A phenylalanine on a strand of the target lay against the framework of the starting nanobody, with the binding loops extending over neighbouring strands, loops and a short helix. The target was immunity protein 8 of a Chryseobacterium polymorphic toxin system, or possibly one domain of it. All structures were modelled, and every effect on binding is a prediction drawn from them.

Target sequence: MALPKKTSKIITVNNIKYSWMASGNDDIIYLIICLKESPGQKLLASFNYVNIFENDIVEVQIIPSIVKQVIEYAINKGWNPYKKGKEFNIGTMNDLINYTT

Starting nanobody: QVQLQESGGGLVQAGGSLRLSCAASGSTSRILVMGWYRQAPGKQRELLASILVNGYAAYADSVKDRFTISRDNAKNTVYLQINSLKPEDTAVYYCNSRTGPRLDSKDQYWGQGTQVTVSS

Structure prediction before any mutation:
């Protein structure tokens, strides 16, 4: 099932095109990814908002370098973007991102 | 796997300024937040300022008009400029880093601290 065109973006990782979108709910950002063409199993990742101070909670901006890392990590963990199937939930990714690369 | 080294503390007269530095080394690419805490004798450690990897900063109300946190990601270094110092600012100042989104994240690292002493 393809992602909505108005809210989704395209990224190329290792010569494969993916559609992705991010949206925030209840202090969590959800990142949804699938193949651009003929999508199979969707990938779901989440990012908690960050407590920078006790009463100051801010979102992590989902940028292409983060999306690329999520895709690569998920493939290594068994996500198959080509085959139909139930959504692959990789869980919370905050601790697994290299933010300065 | 992160090591933090503070510097810039010392003895200063009331009304003076200091710039504290915290250099991070080791596995620094996953650091999400860095912050400065202080602990005065007989008091609990308190959070003064935090800075997110994208530069967003937050401060305790008690210091927000006098302290400025900044970050140089290329040097893996965070600074705390402390101005208009008062004797009540006397404390050991600690740098902190964490990779997790919560203040109580288990993947936190601390420096050994740098003493700031403000004389009247």
């Amino acid at each position: 099932m393809a992602l909505p065109k108005k809210t989704s973006k395209i990224i190329t990782v290792n010569n494969i095109k993916y559609s992705w979108m991010a949206s925030g709910n209840d202090d969590i950002i959800y990142l949804i990814i699938c193949l651009k063409e003929s999508p199979g199993q969707k990938l779901l990742a989440s990012f908690n908002y960050v407590n920078i101070f006790e009463n100051d909670i801010v979102e992590v901006q989902i940028i292409p370098s983060i999306v690329k890392q999520v895709i690569e990590y998920a493939i290594n963990k068994g996500w198959n973007p080509y085959k139909k199937g139930k959504e692959f939930n990789i869980g919370t990714m905050n601790d697994l991102i290299n933010y300065t690369t | 796997q992160v090591q933090l080294q503070e510097s810039g503390g010392g003895l200063v007269q009331a009304g003076g300024s200091l710039r504290l530095s915290c250099a991070a080394s080791g596995s620094t690419s996953r650091i999400l937040v860095m912050g400065w805490y202080r602990q005065a004798p007989g008091k609990q450690r308190e959070l003064l300022a935090s800075i997110l990897v994208n530069g967003y900063a937050a401060y305790a109300d008690s210091v927000k008009d006098r302290f400025t946190i900044s970050r140089d990601n290329a040097k893996n270094t965070v600074y705390l400029q402390i101005n208009s110092l008062k004797p009540e600012d006397t404390a050991v100042y600690y740098c902190n880093s964490r990779t997790g989104p919560r203040l109580d994240s288990k993947d936190q690292y601390w420096g050994q601290g740098t003493q700031v002493t403000v004389s009247s």

Residues were numbered sequentially along each chain, without an antibody numbering scheme. Each design carried one mutation in the binder and was compared with the parent sequence, the best found up to that point.

Swapping in S29Q gave a weaker predicted binder. In CDR1, S29 had rested against and hydrogen-bonded to target N98, and its backbone had paired with that of target Y99. Glutamine held no lasting contact, and the nanobody docked differently, so the starting sequence remained the parent.

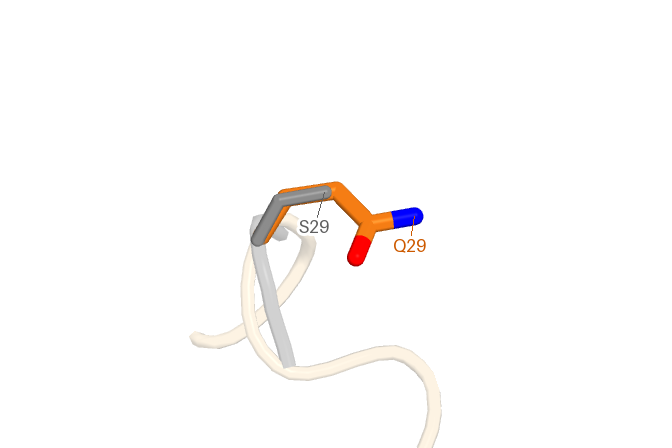
Close-up of S29Q, with the parent overlaid on the new pose and no target residue near enough to draw; close-ups show the old side chain in gray, the new one in orange and target residues in blue. Here and below, any dashes link polar atoms that lie close in one sampled model; some don't hold up in repeat predictions, and the text doesn't count them.

When Y56D was introduced, predicted binding held about steady. The CDR2 tyrosine had covered target I52, D56 and V58 and hydrogen-bonded to that D56, whereas aspartate only grazed target I52. The contacts did not explain why this loss cost so little. The mutation was not kept.

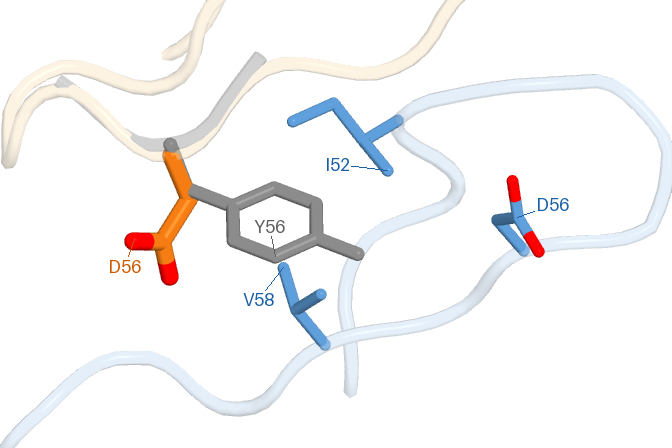
Y56D with target I52, D56 and V58.

With S50D, computed binding came out far weaker than for the parent sequence. S50, in CDR2, had sat against target I52 and hydrogen-bonded to its backbone. The mutant had no reliable pose, so any explanation is tentative, but a carboxylate would probably be hard to bury against this hydrophobic residue.

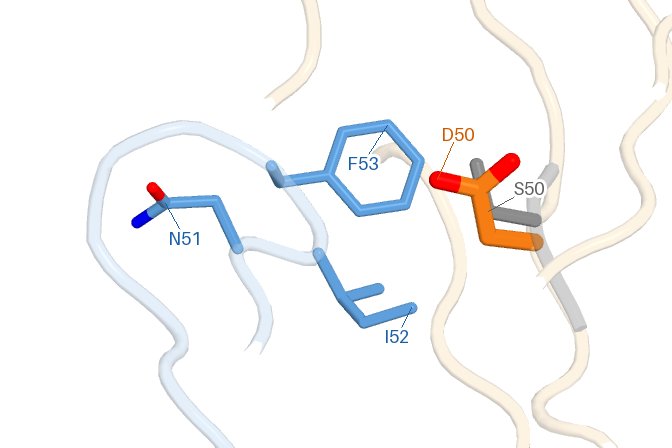
S50D with target N51, I52 and F53.

The same position was altered by S50Y, and the predicted grip was greatly loosened. In a changed pose, tyrosine touched target V50, N51, I52 and I57 and hydrogen-bonded to the backbone of target V50. Both replacements suggested a tight space suited to a small, neutral hydrogen-bonding group, and serine stayed.

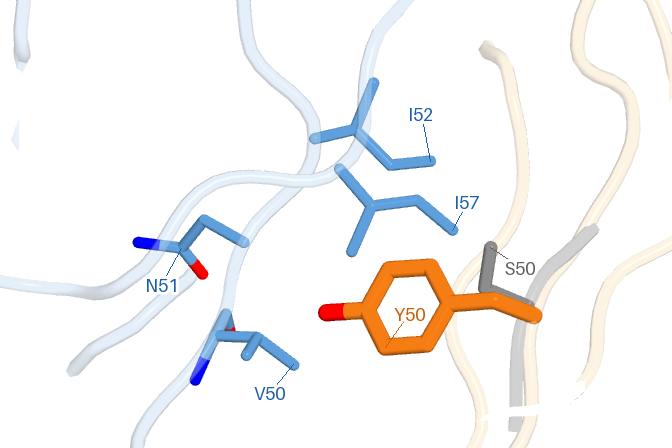
S50Y with target V50, N51, I52 and I57, the parent overlaid on the new pose.

Substituting S29R produced a stronger predicted binder. Arginine lay along target N98 and T100, retained the backbone pairing with target Y99 and added one with target T100. This longer attachment to the target's C-terminal tail apparently outweighed the hydrogen bonds to target N98 lost by binder positions 29 and 30. The design became the parent sequence.

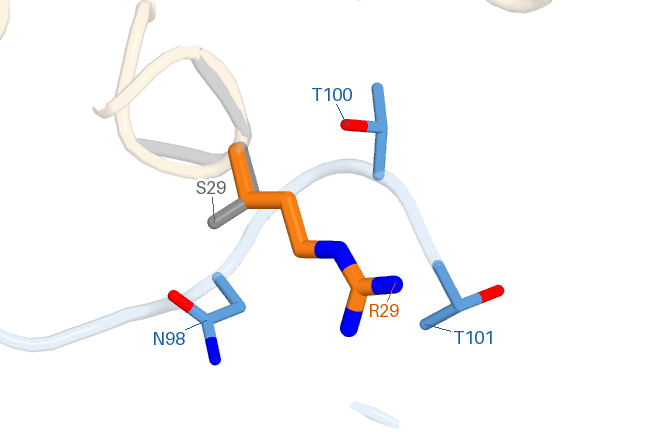
S29R with target N98, T100 and T101.

When Y56L was introduced into this parent, predicted binding declined. Leucine still met target I52 and V58 but lost all contact with target D56, and binder R29 lost its backbone bond to target T100. Since aspartate had been tolerated in the earlier parent, the missing local contacts were not a sufficient explanation. Tyrosine was retained.

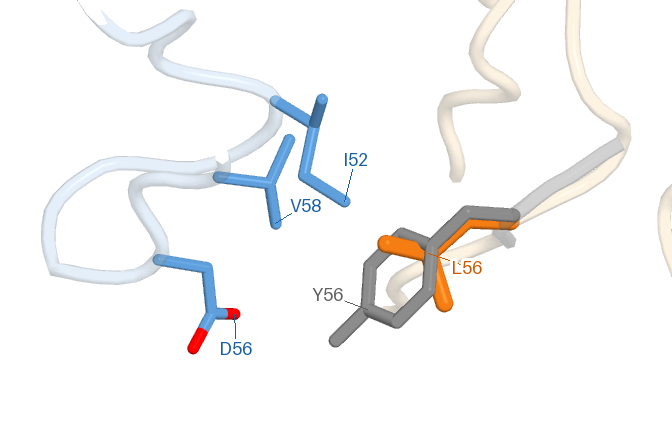
Y56L with target I52, D56 and V58.

With R29K, modelled binding was about equal to that of the parent sequence. Lysine preserved the backbone bonds to target Y99 and T100 and the contact with target N98, while touching target T101 in place of T100. Either long, positively charged side chain seemed to serve, and arginine stayed.

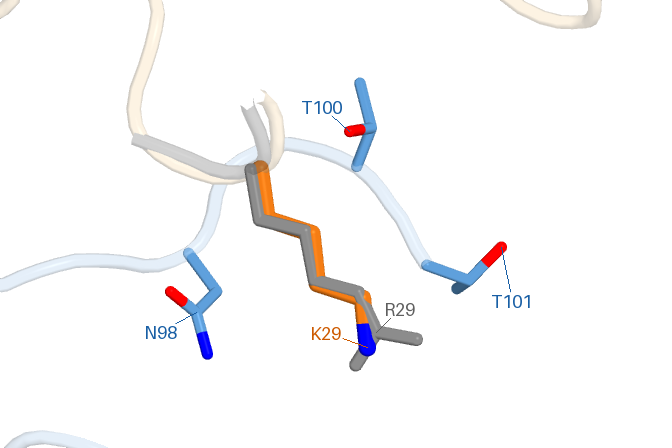
R29K with target N98, T100 and T101.

The binder was altered by R29Y, which sharply loosened its predicted grip. Tyrosine kept the contacts with target N98 and Y99 but let go of target T100. Given the glutamine result as well, length or bulk alone seemed insufficient here, and a flexible basic side chain probably suited the tail better. The parent was unchanged.

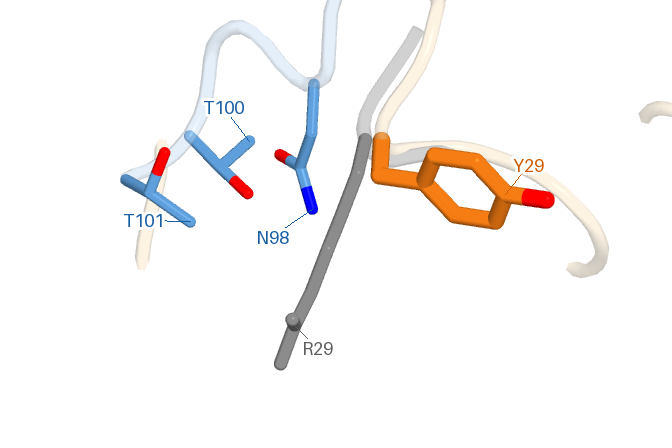
R29Y with target N98, T100 and T101.

Swapping in I31V left a much weaker predicted binder. Both residues only brushed target Y99, but the backbone bond from binder R29 to target T100 disappeared. The extra methyl group of isoleucine may have supported the shape of CDR1, and I31 was kept.

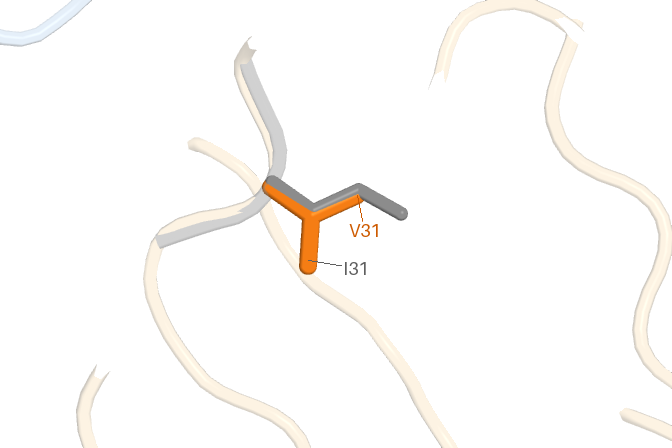
I31V, with no target residue near enough to draw.

When G100P was introduced into CDR3, predicted binding fell steeply. Proline, like glycine, scarcely reached target D95. Elsewhere, binder P101 lost contact with target N48, R30 with target L96, and R29 its backbone bond to target T100. The rigid ring may have reshaped CDR3 and disturbed CDR1, and the mutation was dropped.

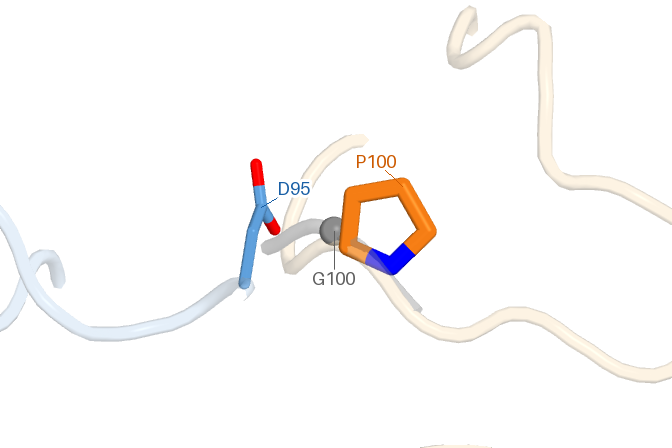
G100P with target D95.

With V33I, computed binding was far weaker than for the parent sequence. The CDR1 valine had lightly touched target V50 and I52. Isoleucine pressed against target V50 and I57, but in a different pose, suggesting that the original arrangement had no room for another methyl group. Valine stayed.

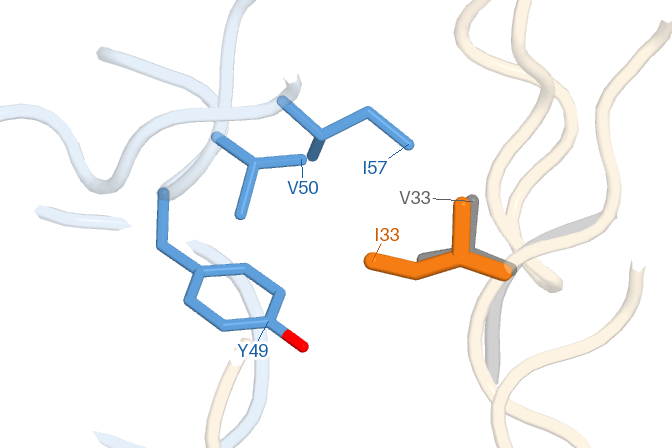
V33I with target Y49, V50 and I57, the parent overlaid on the new pose.

The G100D mutation greatly loosened the predicted grip. Aspartate made no stable target contact, and the nanobody shifted. Repulsion from target D95 was possible, but the cost of neutral proline pointed to a shared cause, perhaps a need for the small size or backbone freedom of glycine. G100 was retained.

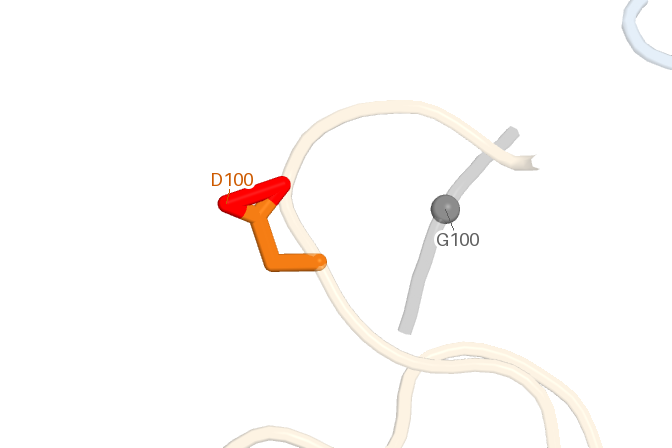
G100D, with the parent overlaid on the new pose and no target residue near enough to draw.

Substituting R30F in CDR1 gave a much weaker predicted binder. Arginine had lain against target L96 and N98 and hydrogen-bonded to the backbone of target D95. Phenylalanine contacted target L96, I97 and N98 but could not supply that bond, and binder R29 lost its backbone bond to target T100. Packing apparently could not replace the polar anchor, so R30 stayed.

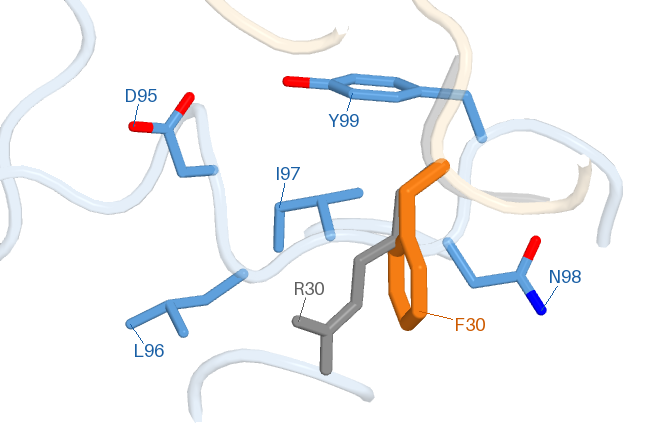
R30F with target residues D95 through Y99.

When P101V was introduced into CDR3, predicted binding improved. Valine kept proline's contacts with target N48, V50 and N94 and its backbone bond to target N51. Binder R30 regained its hydrogen bond to target N98, and binder D107 no longer lay near the like charge of target D95. Removing the ring may have let the loop settle more favorably. This design became the parent sequence.

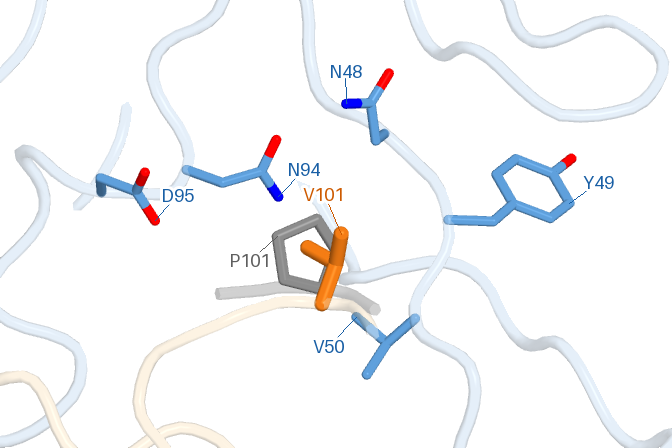
P101V with target N48, Y49, V50, N94 and D95.

With L32F, modelled binding came out far weaker than for the new parent. Phenylalanine kept the CDR1 leucine's contacts with target V50 and Y99 and also reached target V60, while binder L52 gained contacts with target I52 and V58. However, binder R30 lost its hydrogen bond to target N98. The ring probably crowded the site and was not kept.

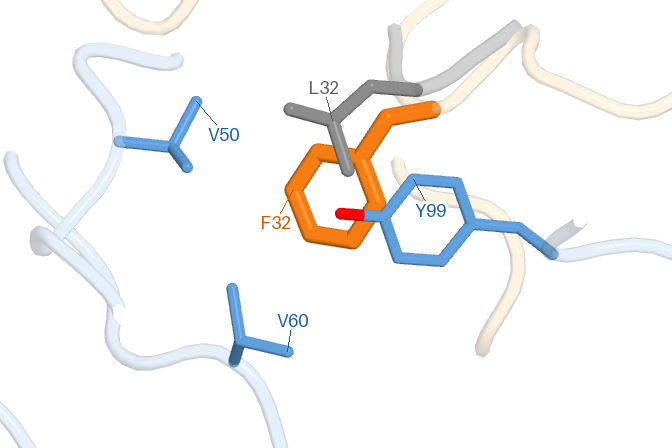
L32F with target V50, V60 and Y99.

The binder was altered by L32I, leaving its predicted grip much as it was. Isoleucine met the same target residues as leucine, V50 and Y99, although binder Y56 slipped off target D56. The position appeared to accept a change in branching more readily than added volume. Leucine remained.

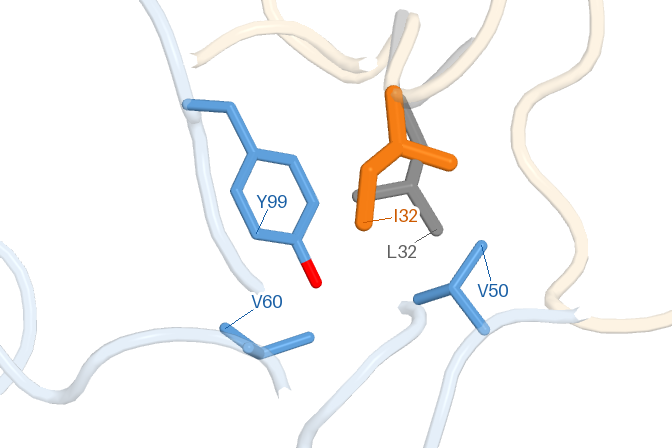
L32I with target V50, V60 and Y99.

Swapping in N54Y yielded a stronger predicted binder. The CDR2 asparagine had made no persistent target contact. Tyrosine settled against target V60, I63, I66 and Y99 and hydrogen-bonded to the backbone of that Y99, while binder Y56 lost contact with target D56. Covering this hydrophobic patch while adding a polar bond plausibly accounted for the gain. The design became the parent sequence.

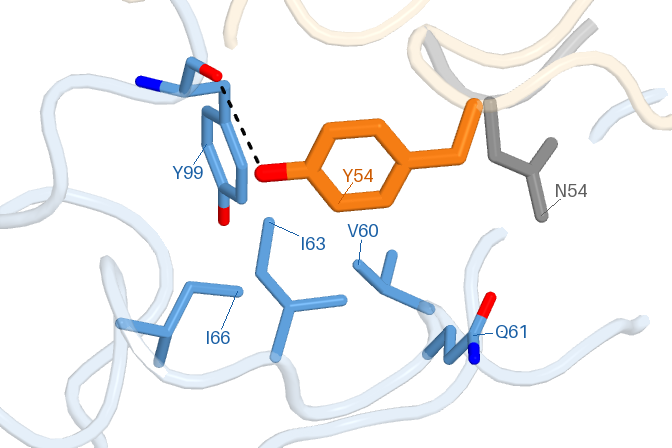
N54Y with target V60, Q61, I63, I66 and Y99.

When Y59F was introduced into CDR2, predicted binding stayed about level. Both rings made only glancing contact with target F53, so the hydroxyl seemed to contribute little. The mutation was not carried forward.

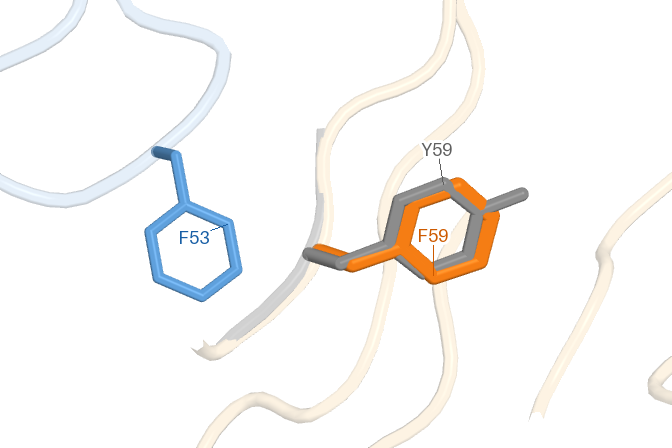
Y59F with target F53.

With L103S, computed binding was far weaker than for the parent sequence. The CDR3 leucine had rested on target N51 and F53, whereas serine only hydrogen-bonded to target N51. Binder Y54 also lost its bond to the backbone of target Y99, and V101 its contact with target N48. The new bond apparently could not offset the lost hydrophobic cover, and leucine was retained.

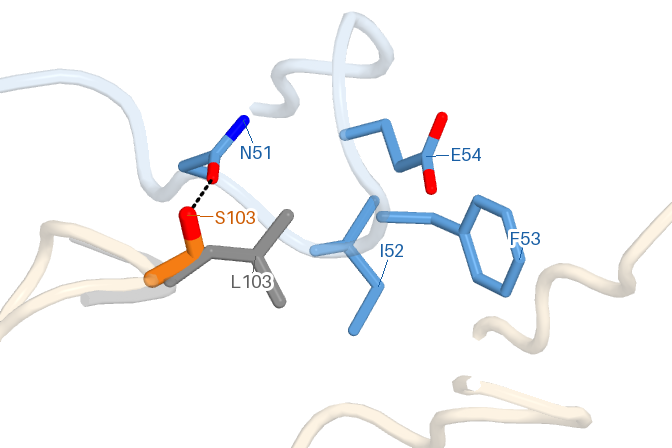
L103S with target N51, I52, F53 and E54.

The best design overall carried S29R/N54Y/P101V. It was predicted to bind far more strongly than the starting nanobody, and its interface was modelled with confidence.

Final sequence: QVQLQESGGGLVQAGGSLRLSCAASGSTRRILVMGWYRQAPGKQRELLASILVYGYAAYADSVKDRFTISRDNAKNTVYLQINSLKPEDTAVYYCNSRTGVRLDSKDQYWGQGTQVTVSS

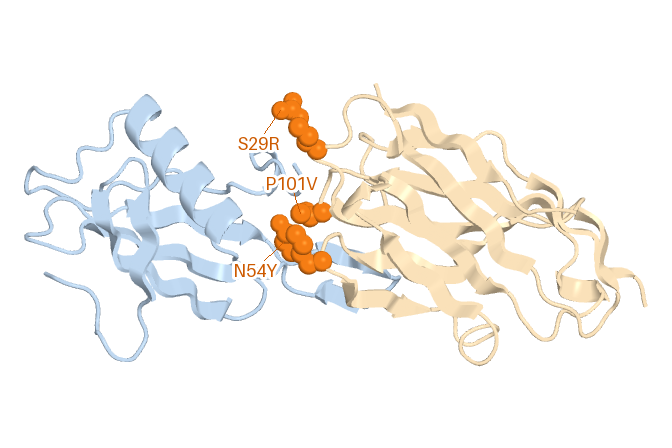
The final complex, with the target in pale blue, the binder in pale orange and side chains that differ from the start as orange spheres.

The predictions favored a binder that combined hydrogen bonds to the target's backbone with closely fitted hydrophobic side chains. At the target's tail and the adjoining helix, they favored arginine or lysine at binder position 29, with backbone bonds to target Y99 and T100, and R30 bonding to target D95 and N98. The hydrophobic surface around target V50, V60, I63, I66 and Y99 suited leucine or isoleucine at binder position 32 and tyrosine at 54. Along the target strand from N48 to F53, the preferred binder residues were a small serine at 50, valine at 101 and leucine at 103. Binder Y56 covered target I52 and V58, although aspartate was tolerated there in the starting sequence. Binder L47, A58 and A60 lay against target F53, and R98 bonded to the backbone of target N51, but these were not varied.

The predictions disfavored aromatic rings at binder positions 29, 30, 32 and 50, glutamine at 29, aspartate at 50, leucine at 56 and serine at 103. They also favored leaving binder I31, V33 and G100 intact, since each change tried at these positions carried a large predicted cost even though the original residues hardly contacted the target.